Mutating a nanobody against a Fido domain protein

The target is a Fido domain-containing protein from an unclassified member of the Elusimicrobiota, and the sequence here may be just one domain of it.

Target: MKYIYPKQIIYLHKRIIENTGGQEGLRDTRLLESAVYRPMATFGGQELYPDIFDKASALIHSLISNHPFFDGNKRTSYESMRIFLRINGYDIEAPDNQKYKFVMDIANHKLNLSDITNWIKHYSVKL

Starting nanobody (VHH, 113 residues): QVQLVESGGGLVQPGRSLRLSCAASGYTFSEYATAWYRQAPGKQRELVASIFTKGSTAYADSVKGRFTISRDNGKNTVYLQMNSLKPEDTAVYYCNVGRHEYWGQGTQVTVSS

Modelled complex:
Amino acid sequence: MKYIYPKQIIYLHKRIIENTGGQEGLRDTRLLESAVYRPMATFGGQELYPDIFDKASALIHSLISNHPFFDGNKRTSYESMRIFLRINGYDIEAPDNQKYKFVMDIANHKLNLSDITNWIKHYSVKL
Amino acid sequence: QVQLVESGGGLVQPGRSLRLSCAASGYTFSEYATAWYRQAPGKQRELVASIFTKGSTAYADSVKGRFTISRDNGKNTVYLQMNSLKPEDTAVYYCNVGRHEYWGQGTQVTVSS
Repeated sequence: MKYIYPKQIIYLHKRIIENTGGQEGLRDTRLLESAVYRPMATFGGQELYPDIFDKASALIHSLISNHPFFDGNKRTSYESMRIFLRINGYDIEAPDNQKYKFVMDIANHKLNLSDITNWIKHYSVKL
Repeated sequence: QVQLVESGGGLVQPGRSLRLSCAASGYTFSEYATAWYRQAPGKQRELVASIFTKGSTAYADSVKGRFTISRDNGKNTVYLQMNSLKPEDTAVYYCNVGRHEYWGQGTQVTVSS
């Protein structure tokens, strides 16, 4: 299992803001770290998010919910999740309007974690 | 045990409508998303529509505006209303719950003159 870490996400955020505009920067480092390490969480020695798609879901959900950056949180969260999948042998192939609706539905609390996992699994392709 | 039973398929002329049903049992229906997939001969299975646990929906571009997914938690049933059917919609339609873990047997939809 390969993970994405806070420095990589900060770099990704910077690239996203450079291309799209908005206020660059981290609102709270602890909010970023909490979100980034959630996929690794254990209880009683057992992983709370055992498979790749559960981990991807925990990552995007907590990045969107924690809102660690001033701007670009939705886009940074989606791309961070996509990079996590790619380093583990999967990518997402979905139409742009479906990606946008997915991210908005997470942000608007219209999807629970199992819904998010269902979406990610459906659009995932093996590399 | 989880069971999903599709019904409502058939042979129809282009421009007509069909309504598919997916009757579910063996699990807490309201806690899981349900999706309709279809598979045309010689093609891979593709997502058509999803309904999520809080009622949000998603559609493939090829069916958006023509198809409507809905659910009735009281009947443990998901519906797919298919309007303005085209020959390209010809396929076996499957319902699915979870992350592709449980599938129904499928119902054939054929759109032909």

Residues are numbered sequentially along each chain, not by an antibody scheme. The site on the target is rich in charged and polar groups. Helices supply D54, N97, Q98, K101, D105, S114, D115, T117, N118, W119, K121, H122 and Y123, while loops supply D51, P95 and H109 through N112.

All structures and effects on binding here are computed predictions, not measurements. Each mutant is made from the best design so far, called the current lead, and is compared with it. Mutations are always in the binder.

Problem. Evaluate how S56→T in CDR2 affects the binder compared with the starting design.

Solution. It is predicted to outperform the start by a wide margin. S56 hydrogen bonds to target K101 and D105, whereas T56 gives up those bonds and rests against target K110. Threonine adds a methyl group on a branched β carbon, which may suit the hydrocarbon stretch of the lysine or steady the local backbone. This mutant becomes the current lead.

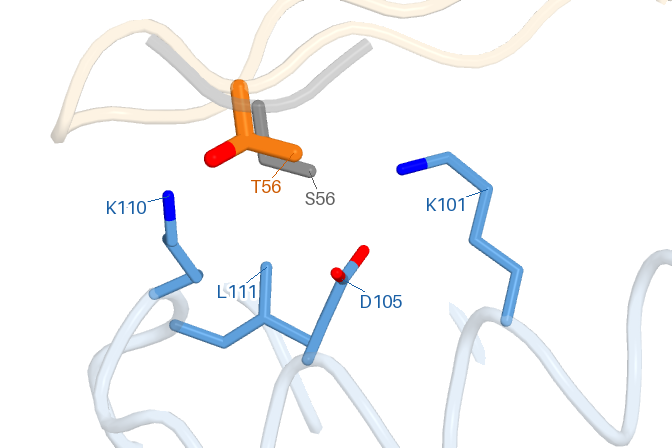
S56→T, with the old side chain in gray, the new one in orange and target K101, D105, K110 and L111 in blue. These views use one predicted model apiece and draw its polar contacts as dashes; the text goes by what most predictions agree on, which may be fewer bonds.

Problem. Does K54→Y in CDR2 affect how the nanobody binds?

Solution. It seems to: predicted binding weakens sharply. K54 hydrogen bonds to the backbone of target H109 and lies against target K110, but with tyrosine the binder cannot be placed reliably. A rigid ring may be unable to follow this target loop as a flexible lysine does. K54 stays.

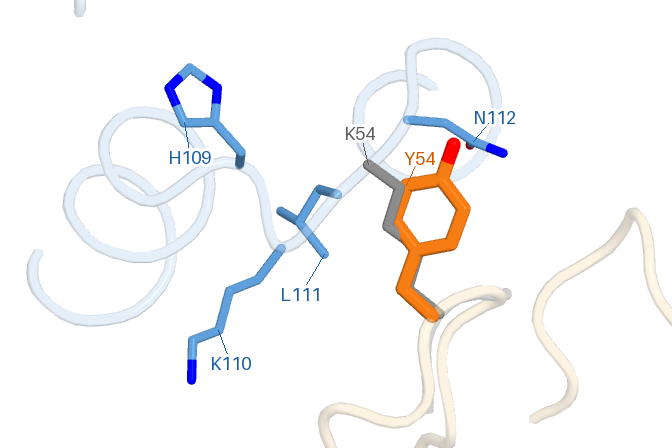
K54→Y beside target H109, K110, L111 and N112.

Problem. What is the verdict on A33→L/T53→F, in CDR1 and CDR2?

Solution. Strongly detrimental, by prediction. In the current lead, A33 only grazes target D115 and N118, while T53 hydrogen bonds to target N112 and D115. The mutant has no dependable binding pose. Both mutations add bulk, and phenylalanine also removes a bonding hydroxyl, so either could be responsible. Neither is kept.

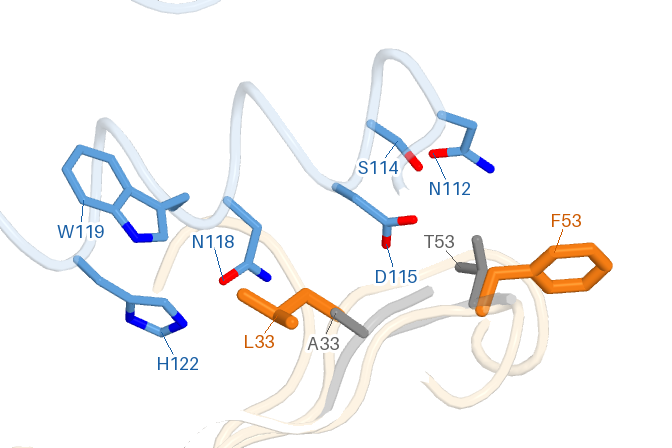
A33→L/T53→F laid onto the earlier pose, with target N112, S114, D115, N118, W119 and H122.

Problem. Evaluate R99→K in CDR3 against the current lead.

Solution. It probably matches the lead. R99 forms salt bridges with target D51 and D54 and packs against target T117 and K121. Lysine loses the bridge to D51 but keeps the rest, including a backbone hydrogen bond to K121. A long, positive side chain that reaches D54 appears to be enough. With no gain, R99 stays.

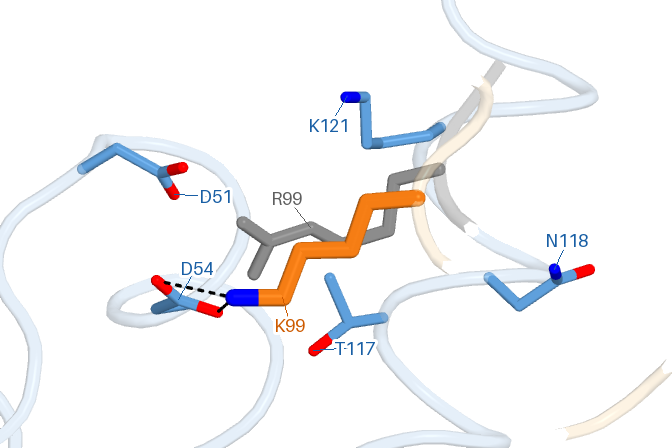
R99→K among target D51, D54, T117, N118 and K121.

Problem. Does T53→I/R99→P, in CDR2 and CDR3, change binding?

Solution. It appears to: modelled binding is far weaker, and no convincing complex emerges. Isoleucine lacks the hydroxyl that T53 offers target N112 and D115. Proline cannot replace the salt bridges from R99 to target D51 and D54, and it constrains the loop. These possible costs cannot be separated, and the pair is dropped.

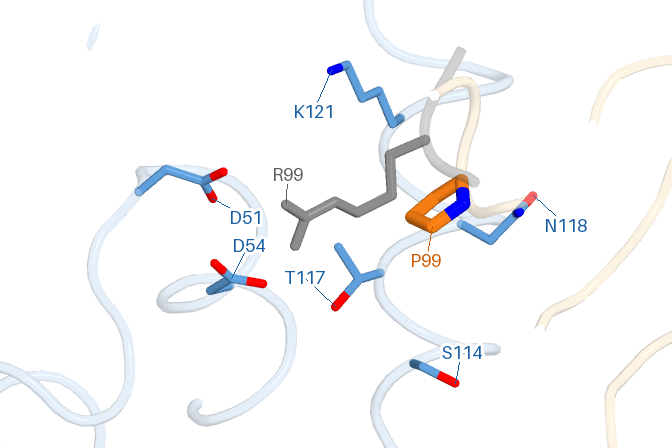
R99→P laid onto the earlier pose, near target D51, D54, T117 and K121.

Problem. What is the verdict on T56→N in CDR2?

Solution. The prediction is strongly unfavorable. T56 leans on target K110, whereas the asparagine mutant has no trustworthy placement. Asparagine is larger than serine and lacks threonine's methyl branch, so its polar amide may fit this spot poorly. T56 remains.

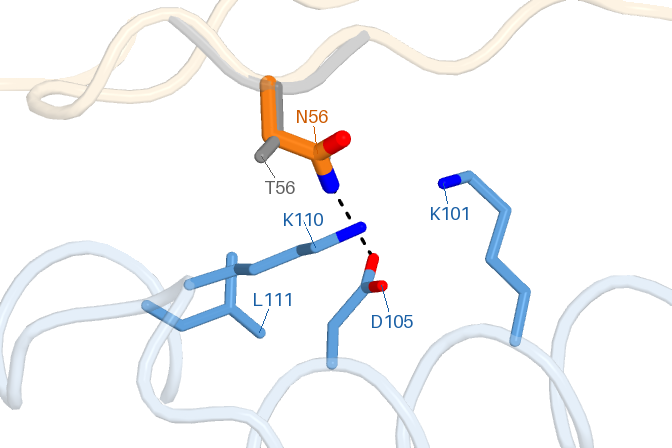
T56→N with target K101, D105, K110 and L111.

Problem. How does A58→D in CDR2 compare with the current lead?

Solution. It is expected to outperform the lead. A58 makes only glancing contact with target Q98 and K101, while D58 forms a salt bridge with K101. The new carboxylate also sits near the like charge of target D105, but the attraction seems to outweigh that repulsion. D58 joins T56 in the current lead.

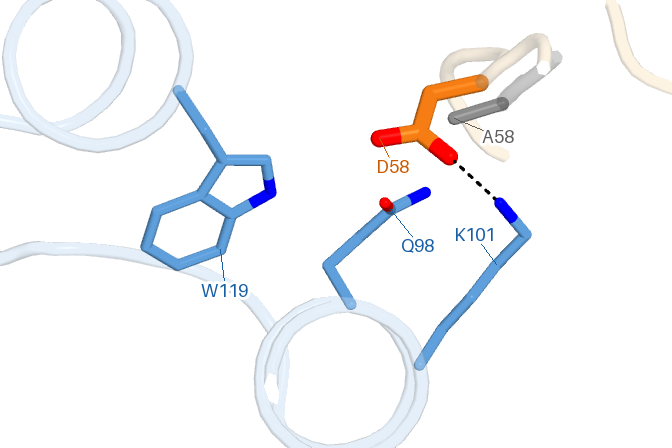
A58→D near target Q98, K101 and W119.

Problem. Does A33→Y/F52→Y, in CDR1 and CDR2, affect binding?

Solution. It seems to: computed binding weakens greatly. A33 now packs against target N118, and Y33 keeps that contact while adding packing and a hydrogen bond with target H122. Y52 covers target L111 and D115 as F52 does. Elsewhere, binder L47 loses its packing with target Y123, and binder R99 stops packing against target K121 and sits near its positive charge. The large ring at 33 may nudge the interface out of alignment, though this mutant does not isolate it. New local contacts need not improve the whole, and the lead is unchanged.

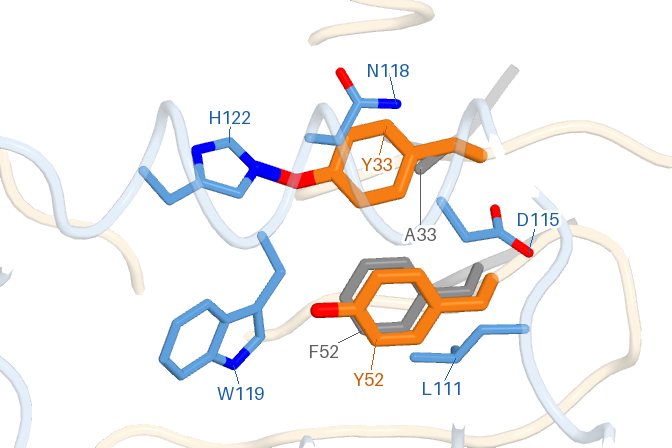
A33→Y/F52→Y with target L111, D115, N118, W119 and H122.

Problem. What is the verdict on D58→N/R99→F, in CDR2 and CDR3?

Solution. It is predicted to be highly detrimental, and the binder's position becomes uncertain. The mutations remove the charges that pair D58 with target K101 and R99 with target D51 and D54. Either loss could matter, and both charged residues stay.

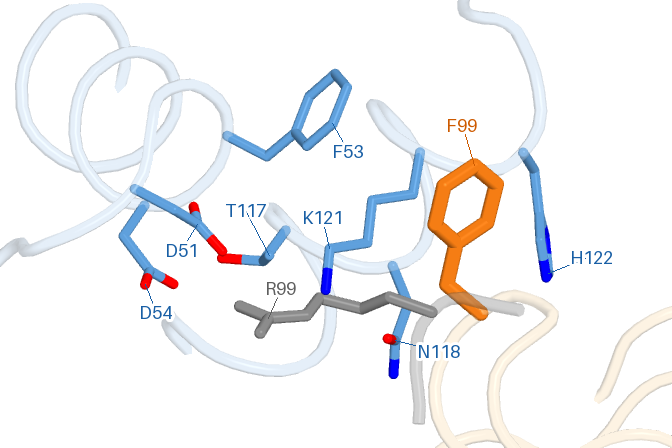
R99→F near target D51, F53, D54, T117, N118, K121 and H122.

Problem. Evaluate F52→N in CDR2 against the current lead.

Solution. It is predicted to fall far short. F52 lies against target L111 and D115, while the mutant yields no reliable pose. A small polar amide presumably cannot replace the broad surface that the ring presents to the leucine. The mutation is discarded.

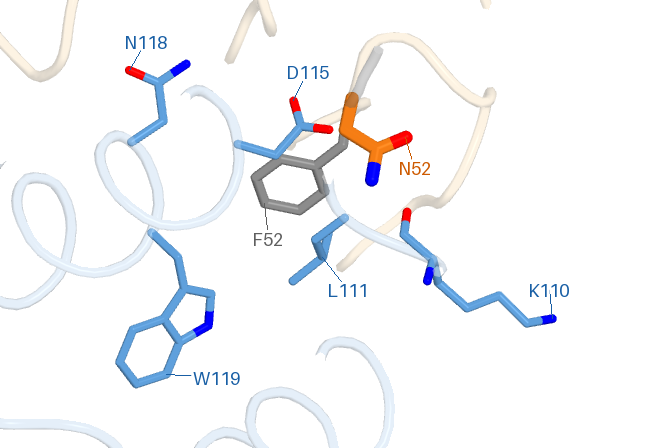
F52→N laid onto the earlier pose, with target K110, L111, D115, N118 and W119.

Problem. Does F52→Y/Y59→L, both in CDR2, alter binding?

Solution. It seems to: predicted binding improves. Y52 keeps the ring's packing against target L111 and D115, and L59 keeps the backbone hydrogen bond to target Q98. These unchanged contacts do not explain the gain, and neither mutation can be credited alone. Both enter the current lead. Since Y52 is acceptable here, Y33 becomes the likelier culprit in A33→Y/F52→Y.

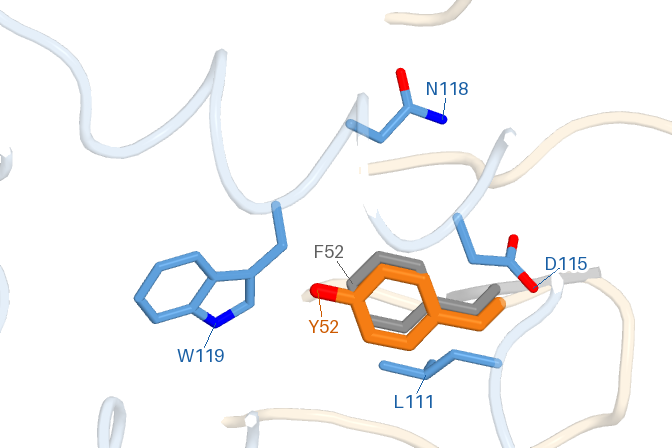
F52→Y beside target L111, D115, N118 and W119.

Problem. What is the verdict on Y52→Q in CDR2?

Solution. Severely detrimental, as modelled. Y52 rests on target L111 and D115, but glutamine leaves the binder without a credible placement. It is longer than asparagine and still fails, which suggests that this position needs a ring's flat, largely nonpolar surface. Y52 stays.

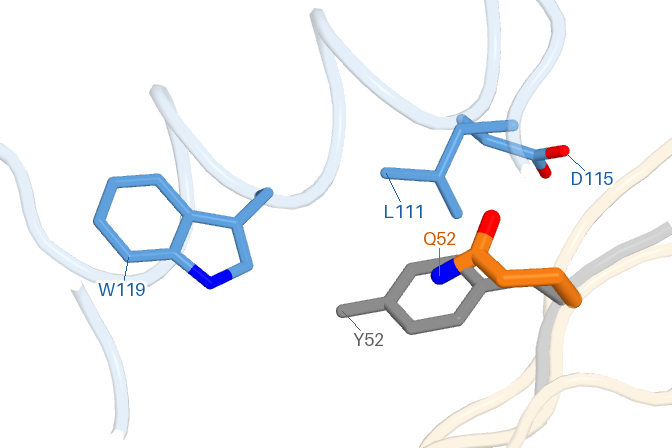
Y52→Q laid onto the earlier pose, with target L111, D115 and W119.

Problem. Evaluate R99→K in CDR3 again, now that the current lead carries Y52, D58 and L59.

Solution. It is again predicted to match the lead. Lysine keeps the salt bridge to target D54 and the packing against target T117, with backbone hydrogen bonds to target N118 and K121. It gives up arginine's bridge to target D51 and its packing against N118 and K121, at no evident cost. R99 is retained.

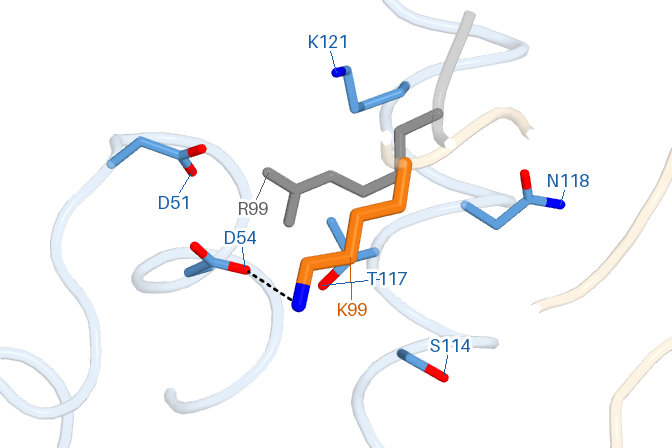
R99→K with target D51, D54, S114, T117, N118 and K121.

Problem. Does E101→D in the binder's CDR3 affect binding?

Solution. It doesn't appear to: predicted binding is about the same. Neither acid makes lasting contact with the target. Nearby, binder R99 loses its salt bridge to target D51 and its packing against target K121, another hint that these contacts are dispensable. The lead keeps E101.

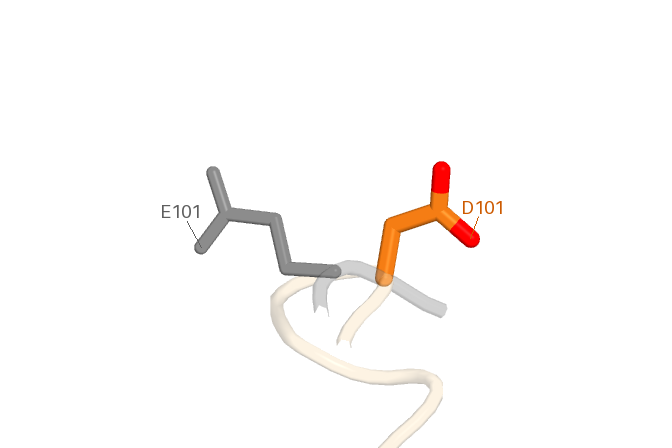
E101→D, with no target residue close enough to be drawn.

Problem. What is the verdict on E31→L in CDR1?

Solution. The computed effect is a large loss. E31 just brushes target S114, L31 has no persistent target contact, and binder R99 loses its backbone hydrogen bond to target N118. Such small changes hardly explain so large a drop, although an indirect effect on loop shape is possible. E31 stays.

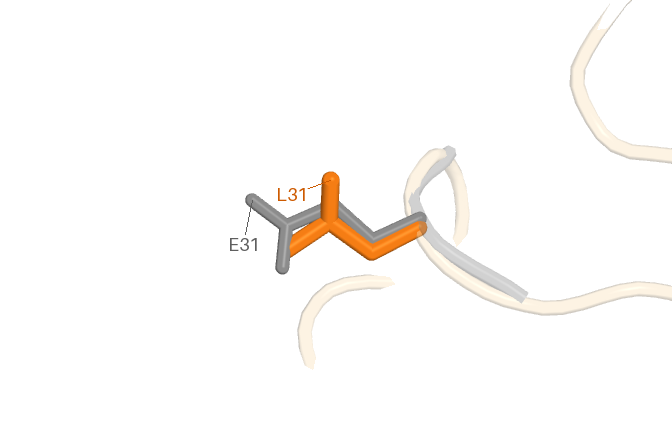
E31→L, with the old binder laid onto the new pose and no target residue close enough to be drawn.

Problem. How does R99→F alone, in CDR3, compare with the current lead?

Solution. It is predicted to underperform badly, with no well-defined complex. R99 pairs with target D51 and D54 and lies along target T117, N118 and K121. Since lysine is tolerated and phenylalanine is not, positive charge on a flexible chain is probably what matters. This mutation could account for the result of D58→N/R99→F, leaving the effect of D58→N unknown. R99 stays.

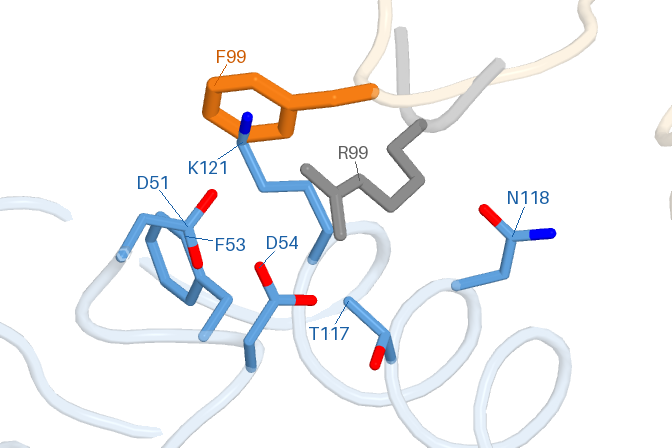
R99→F laid onto the earlier pose, with target D51, F53, D54, T117, N118 and K121.

The best design overall carries F52→Y/S56→T/A58→D/Y59→L. It is predicted to bind far better than the start, with a confidently modelled interface.

Final design: QVQLVESGGGLVQPGRSLRLSCAASGYTFSEYATAWYRQAPGKQRELVASIYTKGTTDLADSVKGRFTISRDNGKNTVYLQMNSLKPEDTAVYYCNVGRHEYWGQGTQVTVSS

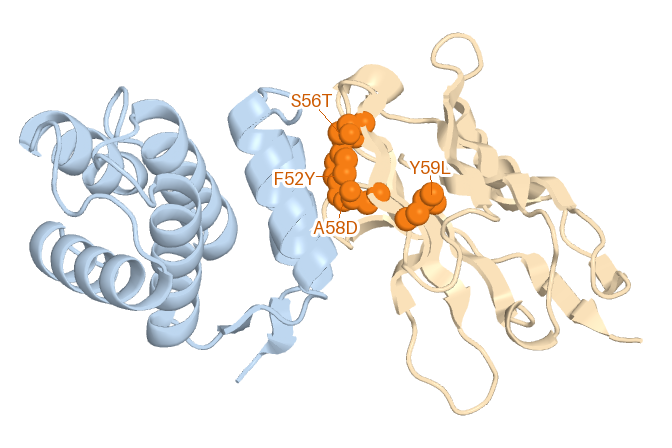
The whole final complex, with the target in pale blue, the binder in pale orange and the side chains that differ from the start as orange spheres.

The predictions favor a binder that grips this target largely through CDR2. They favor an aromatic ring at 52 against target L111 and D115, and aspartate at 58 opposite target K101. Threonine beats serine and asparagine at 56, although its packing against target K110 is not evident in the final complex. K54 holds the target loop at H109 and K110. T53 hydrogen bonds to target N112 and D115, but is never mutated alone. Position 59 binds through its backbone and accepts leucine alongside Y52.

In CDR3, the predictions favor arginine or lysine at 99, reaching target D54, while binder position 101 accepts either acid. Binder H100 and framework Y37 and L47 gather around target H122, and framework D61 bonds to target N97, though alternatives at these positions are untested.

The predictions argue against amides at 52, asparagine at 56, tyrosine at 54, phenylalanine at 99 and leucine at 31. Bulky residues at 33, hydrophobic replacements for T53 and proline at 99 are also suspect, though that evidence comes only from paired mutations.